Minibinder substitutions against a Flavobacteriaceae transposase

The target is a transposase from Flavobacteriaceae, possibly a single domain of it, and the binder is a small protein, or minibinder. The site poses a mixed chemical problem. Target strands offer greasy and aromatic side chains (Tyr11, Tyr49, Leu54, Leu61) among polar histidines (His10, His13, His57, His59) and the positive Lys63. Beside them runs a loop with Ile116, the acidic Glu118 and Glu119, then Gln120, Tyr121 and Phe122. A binder has to cover the greasy parts without stranding the polar and charged ones.

Structures and effects here are all computed, not measured: each effect rests on how a structure prediction model scores the interface. Whether any of these designs binds in reality is unknown.

Target sequence: MKYQPFETGHYFHIYNRGNNNENIFLEKENYTYFLKLMKKYLLQVSNIYSYCLLPNHFHILLKFKEDSEFQVDKKEKKPVLHQPFSNMLNAYTKSINKRYNRKGSLFQEHLKRIKITEEQYFFKSDYIREHKSIAPSN
Starting design, the first lead: MKKKYYLAMQPVLYRDKDGELDFIIIVAKGKTKEKALKKLEKKVREFKAEYDYVVLSPIVVEEREKEV

Modelled complex:
């Protein structure tokens, strides 16, 4: 699956899910810690407009900062927009593994994202069709 | 030449037809803020009629420009 590259100055719907549809949040403290990590890592590159933390997945609506909002004094490489997400999710996973005696990855491999554009992007129809479960479990 | 338009975005928490909580962003475009919001309101109303559990987050409106 090929994901849209992150772009400065654009709104993105960013989401990911736990491996095997398992819960990524088990206790109230897990939610609070995830929010703390979001502030620590994501605000470096973006403004966050909305988020939803569900037991087995999360969703974030954010707008990446414009190129001019990054403090680049020289021909230095601009911050890699995906790096803060990797850092955040890795930090969260390590904390969960330590707290609950788990090993391995917590999140599905690729951070999912949808760029919100003027081309009448129909998030509802496409997202709902692709997200439907094959069999209800009740 | 550049022309202004508006994107109105409403994040929505809902329970899907399989009973799972999920999250989408409903988007509408208009030449004015009012037209974008009116179109968004209609889309959201239709969405709420289709699903039993729907929680709306605050609307985000952004003015954008398009080369013509």
């Amino acid at each position: 699956m090929k994901y849209q590259p992150f772009e400065t100055g654009h709104y993105f719907h960013i989401y990911n899910r736990g491996n095997n549809n398992e819960n990524i949040f088990l206790e109230k403290e897990n939610y609070t810690y995830f929010l703390k990590l979001m502030k620590k890592y994501l605000l470096q590159v973006s403004n966050i407009y909305s988020y939803c933390l569900l037991p087995n997945h999360f969703h974030i609506l954010l707008k990446f900062k414009e190129d001019s909002e990054f403090q680049v004094d020289k021909k230095e490489k601009k911050p890699v927009l995906h790096q803060p997400f990797s850092n955040m999710l890795n930090a969260y996973t390590k904390s969960i593994n330590k707290r609950y005696n788990r090993k391995g990855s917590l999140f599905q491999e690729h951070l999912k994202r949808i760029k919100i554009t003027e081309e009448q992007y129909f998030f509802k129809s496409d997202y709902i069709r692709e997200h439907k479960s094959i069999a209800p479990s009740n | 030449m550049k022309k202004k338009y508006y994107l109105a975005m409403q994040p929505v928490l809902y329970r899907d037809k399989d009973g799972e909580l999920d999250f989408i962003i409903i988007v509408a475009k208009g030449k004015t803020k009012e037209k974008a919001l009116k179109k968004l309101e209609k889309k959201v109303r239709e969405f709420k009629a289709e699903y039993d559990y729907v929680v709306l987050s605050p609307i985000v409106v952004e003015e954008r420009e398009k080369e013509v």

1. The first candidate carries Lys29 to Arg. Lys29 sits on the binder's second strand, its chain lying against target Glu118. The Lys29 to Arg variant is expected to keep the affinity of the starting design, which stays the lead. The pose moves a little, and Arg29 still lies along target Glu118, now with a salt bridge to it. Both side chains are long and positive, which probably explains why the swap matters so little.

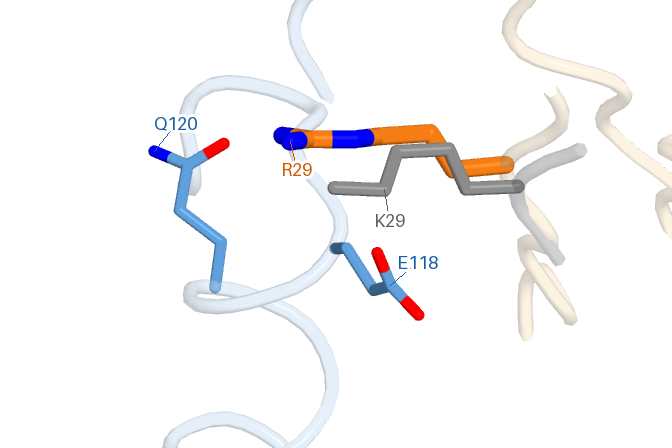
Close-up of Lys29 to Arg near target Glu118 and Gln120, with the old side chain gray, the new one orange and the target's residues blue. The close-ups each come from a single predicted structure, whose polar contacts are dashed; the description keeps to bonds found in a majority of the models.

2. This candidate pairs Asp22 to Arg with Ile24 to Ala, both on strand 2. In the current lead, Asp22 hydrogen-bonds to target His59, while Ile24 only grazes target Lys124. In our computational screen, the pair is predicted to weaken binding by a large margin, and the lead stands. The model settles on no reliable placement, so there are no new contacts to read. Swapping a negative side chain for a positive one beside a histidine may be part of the cause, but the pair cannot be separated.

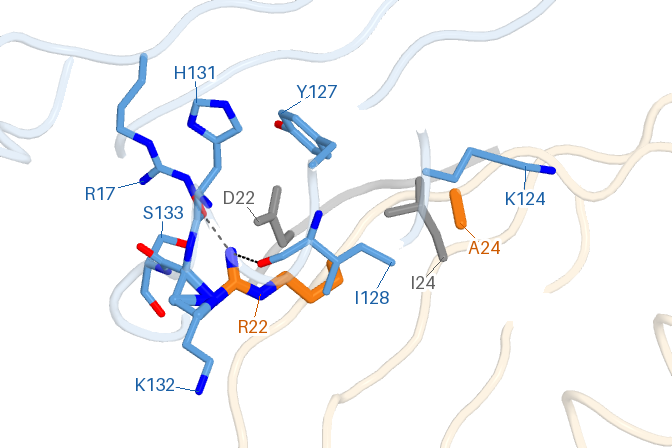
Close-up of Asp22 to Arg and Ile24 to Ala, with target residues including Lys124, Ile128 and Ser133.

3. Here the substitution is Ile25 to Met. Ile25, in the middle of strand 2, nestles against target His13, Leu61 and Ile116. With Met25 in place, predicted binding to the target is far weaker than for the current lead, which is kept. No trustworthy pose emerges. Both side chains are greasy, so polarity is not the issue; the longer, unbranched Met may simply fit this spot less well.

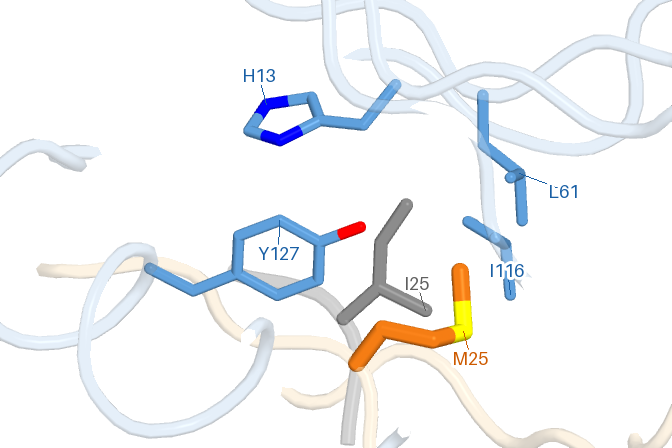
Close-up of Ile25 to Met, with target His13, Leu61, Ile116 and Tyr127.

4. The next candidate has Met9 to Trp on strand 1. Met9 rests on target Tyr11 and Ile116. The Met9 to Trp variant is expected to lose affinity for the target, and the lead does not change. The model gives no dependable position for Trp9. Its bulk is a likely problem where a slimmer chain already fills the space.

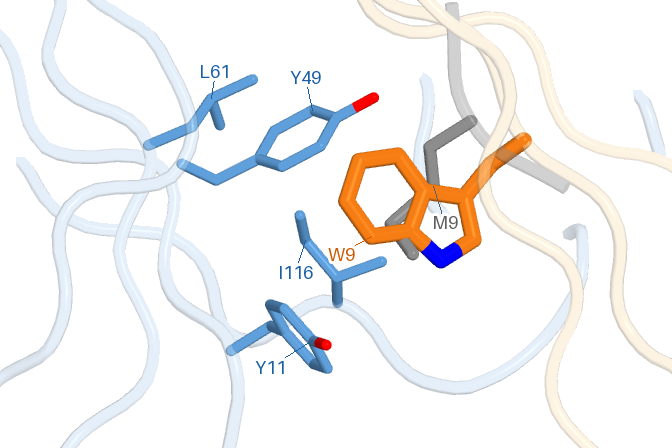
Close-up of Met9 to Trp, with target Tyr11, Tyr49, Leu61 and Ile116.

5. Two substitutions come together: Met9 to Leu and Asp22 to Gly. In the lead, Met9 covers target Tyr11 and Ile116, and Asp22 holds its hydrogen bond to target His59. In our computational screen, this combination is predicted to weaken binding severely, so neither change is carried forward. Again the interface is not placed with confidence. Glycine has no side chain with which to replace the bond to His59, a plausible contributor, though the share due to Leu9 is unknown.

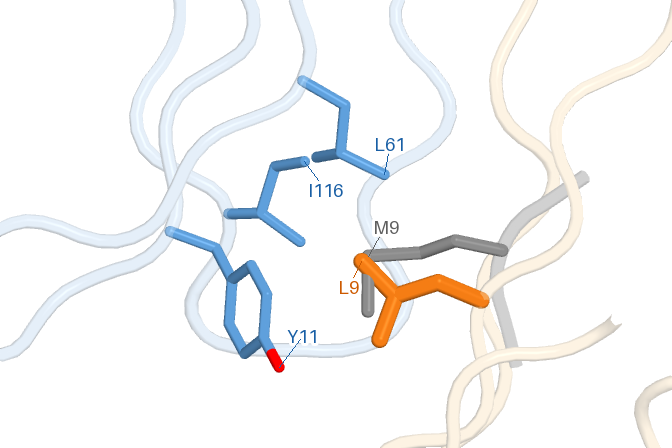
Close-up of Met9 to Leu, with target Tyr11, Leu61 and Ile116.

6. This candidate combines Leu7 to Phe on strand 1 with Val27 to Ala on strand 2. Leu7 lies at the fringe, near target Thr117 and Glu118, whereas Val27 presses on target Ile116. With both in place, predicted binding is weaker than for the current lead, which remains. The pose shifts: Phe7 now covers target Tyr11 and Ile116, but Ala27 has only slight contact with Ile116, Glu118 and Tyr121. The smaller Ala probably gives up useful greasy surface, and Phe7's new contacts do not make up the difference.

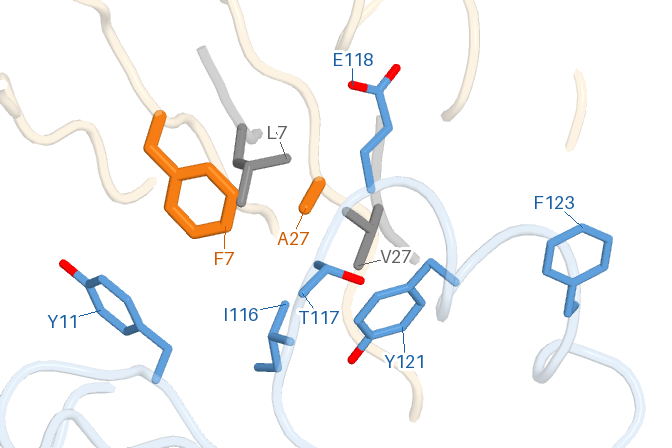
Close-up of Leu7 to Phe and Val27 to Ala, with target residues including Tyr11, Ile116, Glu118 and Tyr121.

7. Phe23 to Met on strand 2 is joined by Glu62 to Asp on strand 4. Phe23 packs against target Cys52 and His59; Glu62 lies on target Tyr11 and forms a salt bridge with target Lys63. The double variant is expected to gain a great deal of affinity for the target, and it becomes the current lead with both changes. Met23 keeps the contacts with Cys52 and His59, while Asp62 keeps Tyr11 but loses the salt bridge. In the shifted pose, binder Pro11 reaches target Leu61 and Lys43 pairs with target Glu119. These gains may outweigh the lost bridge, but which substitution brings them is not isolated.

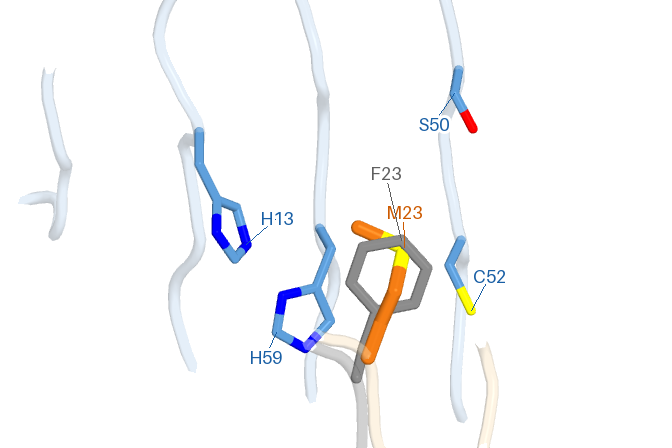
Close-up of Phe23 to Met, with target His13, Ser50, Cys52 and His59.

8. Next come Leu21 to His on strand 2 and Arg64 to Met on strand 4. Leu21 packs on target Leu54. Arg64 hydrogen-bonds to target His10 and to the backbone of target Gly9. In our computational screen, the pair is predicted to strengthen binding, and both changes join the lead. His21 makes only passing contact with Leu54, His57 and Ser133, but Met64 covers target Tyr11, and Asp62 now bonds to Tyr11 and regains its salt bridge with Lys63. A greasy Met beside an aromatic ring is a reasonable explanation, though the two edits remain entangled.

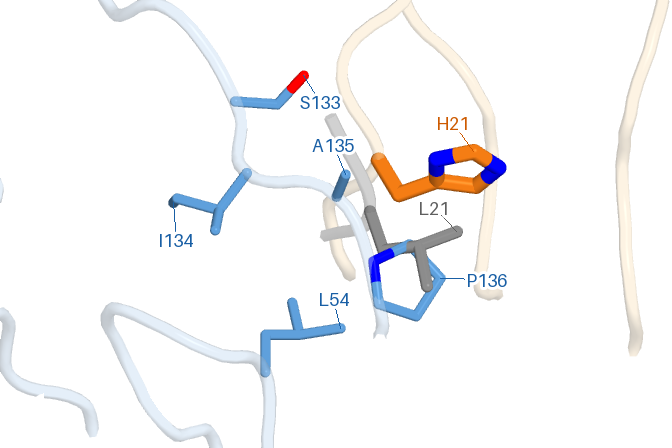
Close-up of Leu21 to His, with target residues including Leu54, Ser133 and Ile134.

9. This candidate has Met23 to Leu and Val27 to Glu, both on strand 2. In the lead, Met23 touches target His13 and His59, and Val27 packs on target Ile116. With the pair in place, predicted binding is far weaker than for the current lead, which is retained. No pose is reliable enough to describe. A negative Glu27 facing greasy Ile116, near the acidic loop, is a likely handicap; the effect of Leu23 cannot be told apart.

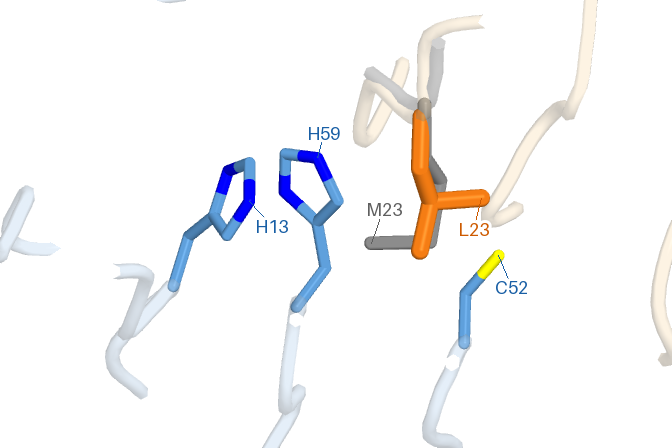
Close-up of Met23 to Leu, the variant laid onto the earlier design's pose, with target His13, Cys52 and His59.

10. Met9 to Ala is tried with Glu20 to Gln. Met9 still covers target Tyr11 and Ile116, while Glu20, on strand 2, just brushes target Ser133. The double variant is expected to lose much of its affinity for the target, and the lead is unchanged. Neither new side chain holds a lasting contact. Binder Leu7 moves onto Tyr11, but Ile24 drops its packing on target Ile128. Ala9 is probably too small to cover what Met9 covers.

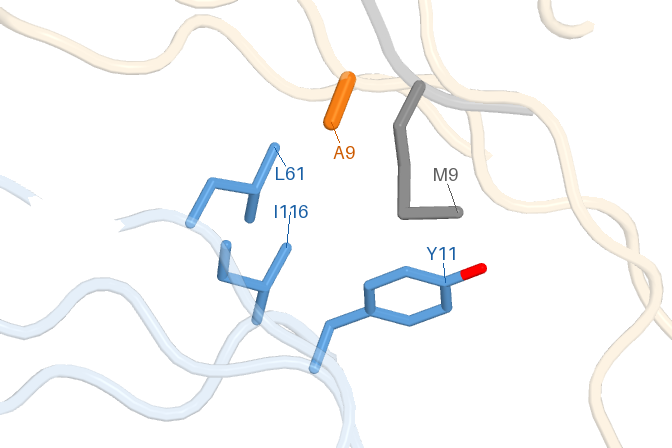
Close-up of Met9 to Ala, with target Tyr11, Leu61 and Ile116.

11. The same position is now tested alone, with Met9 to Ile. The residue replaced is again the one lying on target Tyr11 and Ile116. In our computational screen, Met9 to Ile is predicted to leave binding about unchanged, and the lead keeps Met9. Ile9 touches both residues and adds target Leu61. A medium-sized greasy side chain seems to be enough here.

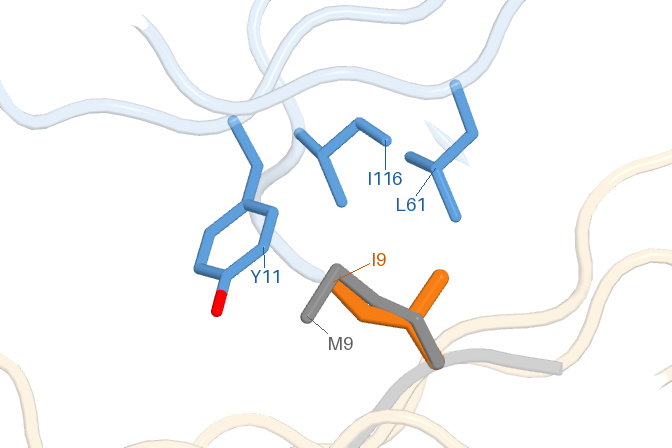
Close-up of Met9 to Ile, with target Tyr11, Leu61 and Ile116.

12. Two aromatics arrive on strand 2: His21 to Phe and Met23 to Phe. His21 has only loose contact with target Leu54, His57 and Ser133; Met23 packs on target His13 and His59. With both in place, predicted binding is about the same as for the current lead, which stays as it is. Phe21 packs on target Ser133 and Ile134, and its backbone hydrogen-bonds with Ser133. Phe23 covers Cys52 and His59, but Pro11 loses Leu61. Gains and losses may roughly cancel.

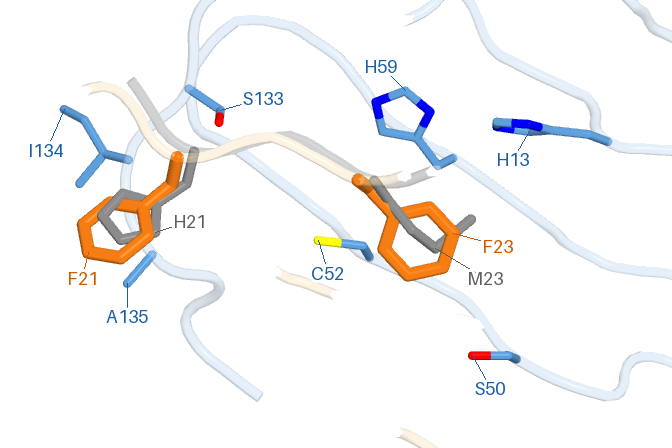
Close-up of His21 to Phe and Met23 to Phe, with target residues including Cys52, His59, Ser133 and Ile134.

13. Lysines replace two greasy residues: Pro11 to Lys on strand 1 and Ile25 to Lys on strand 2. Pro11 packs on target Ser50 and Leu61, and Ile25 on target His13, Leu61 and Ile116. The double variant is expected to lose affinity for the target by a wide margin, and the lead holds. The model finds no convincing arrangement. Placing positive charge against Leu61 and Ile116 is the likely fault, though the pair hides each one's share.

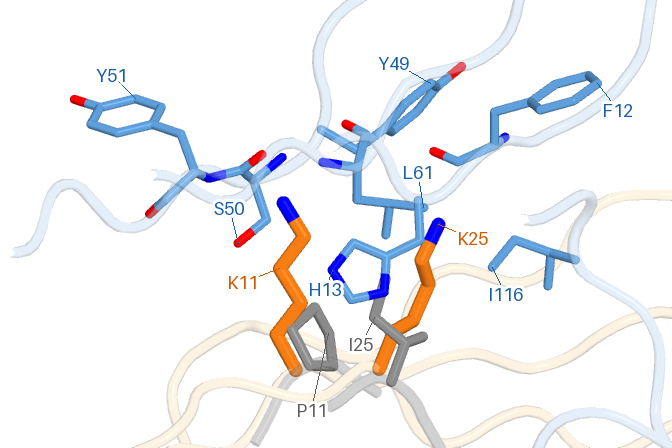
Close-up of Pro11 to Lys and Ile25 to Lys, the variant laid onto the earlier design's pose, with target residues including His13, Ser50, Leu61 and Ile116.

14. Asp16 to Tyr, on strand 1, is combined with Lys43 to Arg on helix 1. Asp16 lies loosely near target Lys132, and Lys43 now forms its salt bridge with target Glu118. In our computational screen, the pair is predicted to leave binding about unchanged, and neither change is adopted. Both new side chains lack a lasting contact. The lost salt bridge may therefore count for little, unless Tyr16 offsets it in a way the contacts don't show.

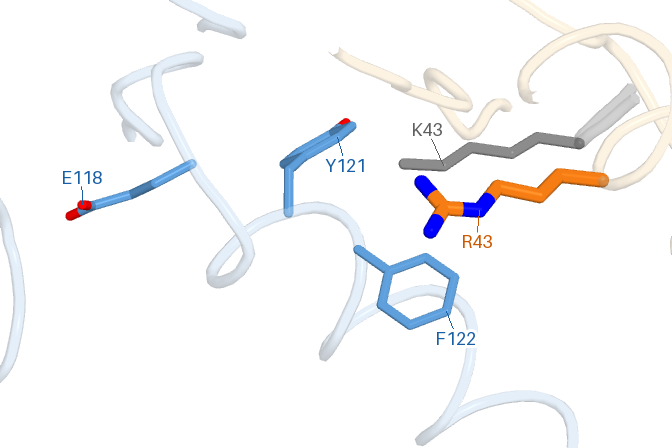
Close-up of Lys43 to Arg, with target Glu118, Tyr121 and Phe122.

15. The single substitution is Ser57 to Gly, in a binder loop. Ser57 has only marginal contact with target Ser50. With Gly57 in place, predicted binding is far weaker than for the current lead, which is kept. The pose shifts, Gly57 ends up near target Ile134, and Pro11 loses its packing on both Ser50 and Leu61. That loss fits the result, but the contacts don't explain why so small a change has so large an effect.

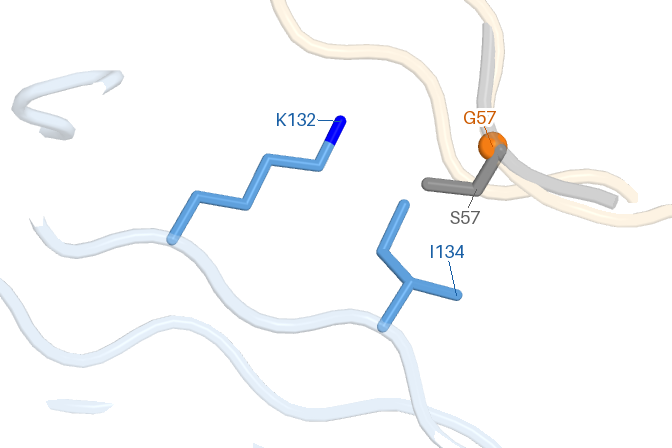
Close-up of Ser57 to Gly, the old binder laid onto the new pose, with target Lys132 and Ile134.

16. Asp18 to Glu, in a loop, accompanies Ile25 to Met. Asp18 has no lasting contact with the target, while Ile25 packs on target His13, Leu61 and Ile116. The double variant is expected to lose affinity for the target heavily, and the lead is unaltered. Glu18 only grazes target Lys132. Met25 keeps Leu61 but gives up His13 and Ile116, in line with the earlier result for Met25 alone and with the idea that its shape fits poorly.

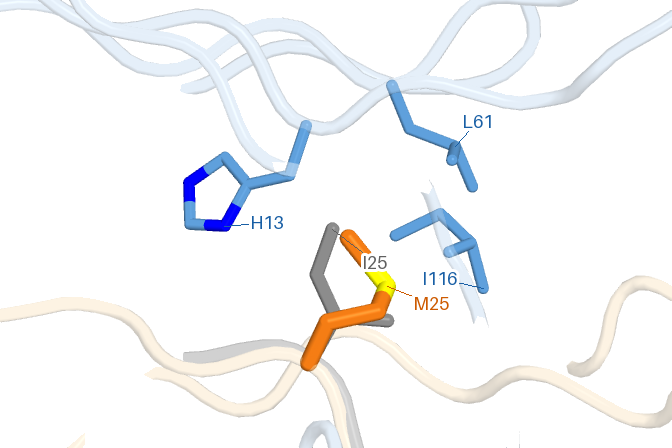
Close-up of Ile25 to Met, with target His13, Leu61 and Ile116.

17. The substitution is Lys43 to Tyr on helix 1, where Lys43 forms a salt bridge with target Glu118. In our computational screen, Lys43 to Tyr is predicted to strengthen binding, and it enters the lead. Tyr43 hydrogen-bonds to target Glu119 and packs on Glu119 and Tyr121. Val27 also gains contacts with Glu119 and Gln120, including backbone pairing with Gln120, while Ile24 loses Ile128. Tyrosine probably suits this spot because it offers both an aromatic face and a polar group.

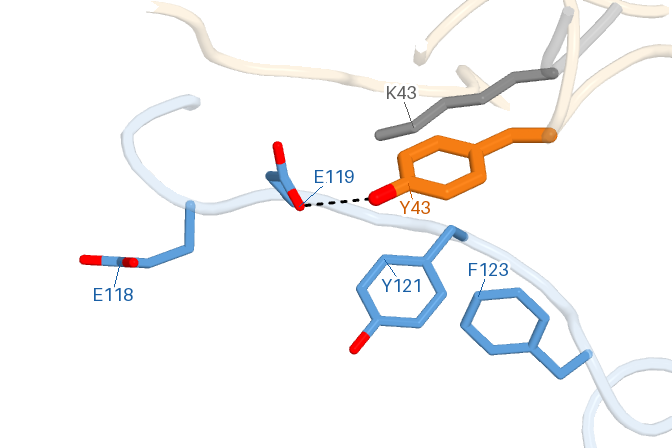
Close-up of Lys43 to Tyr, with target Glu118, Glu119, Tyr121 and Phe123.

The best design overall is this last lead, which carries Leu21 to His, Phe23 to Met, Lys43 to Tyr, Glu62 to Asp and Arg64 to Met. It is predicted to bind far better than the start.

Final design: MKKKYYLAMQPVLYRDKDGEHDMIIIVAKGKTKEKALKKLEKYVREFKAEYDYVVLSPIVVDEMEKEV

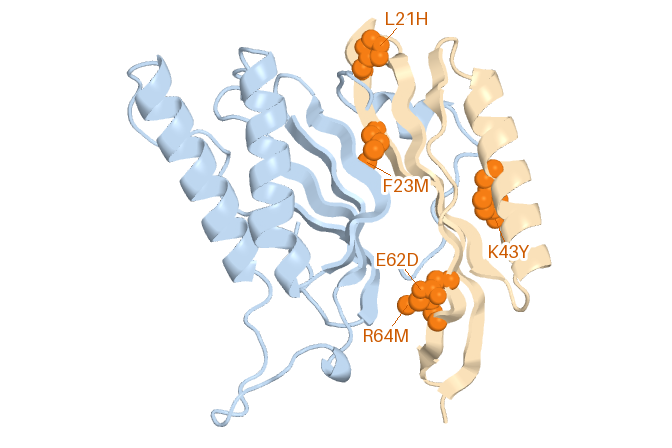
The whole final complex, with the target pale blue, the binder pale orange and the side chains that differ from the start as orange spheres.

What this target wants from a binder

The predictions favor a greasy core on the binder's first two strands. Position 25 is the strictest: Ile suits target His13, Leu61 and Ile116, while Met fails even alone and Lys fails alongside another change. Position 9 wants a medium-sized greasy residue, Met or Ile; Trp is predicted to be worse, and Ala and Leu do badly in pairs. Val27 looks worth keeping against Ile116, since Ala and Glu both appear in weaker pairs. Position 23 seems to accept Met or Phe, with Leu doubtful.

Around that core, polar groups should match their partners. Asp22 is best kept for its hydrogen bonds to the target histidines, as both pairs that remove it score far worse. A positive residue at 29, Lys or Arg, suits Glu118. On helix 1, Tyr43 is favored over Lys beside Glu119 and Tyr121. On strand 4, Asp62 and Met64 work well around Tyr11 and Lys63, though neither has been tested alone.

The main things to avoid are charge facing Leu61 or Ile116, and glycine at loop position 57, where Ser is strongly favored for reasons the contacts leave open.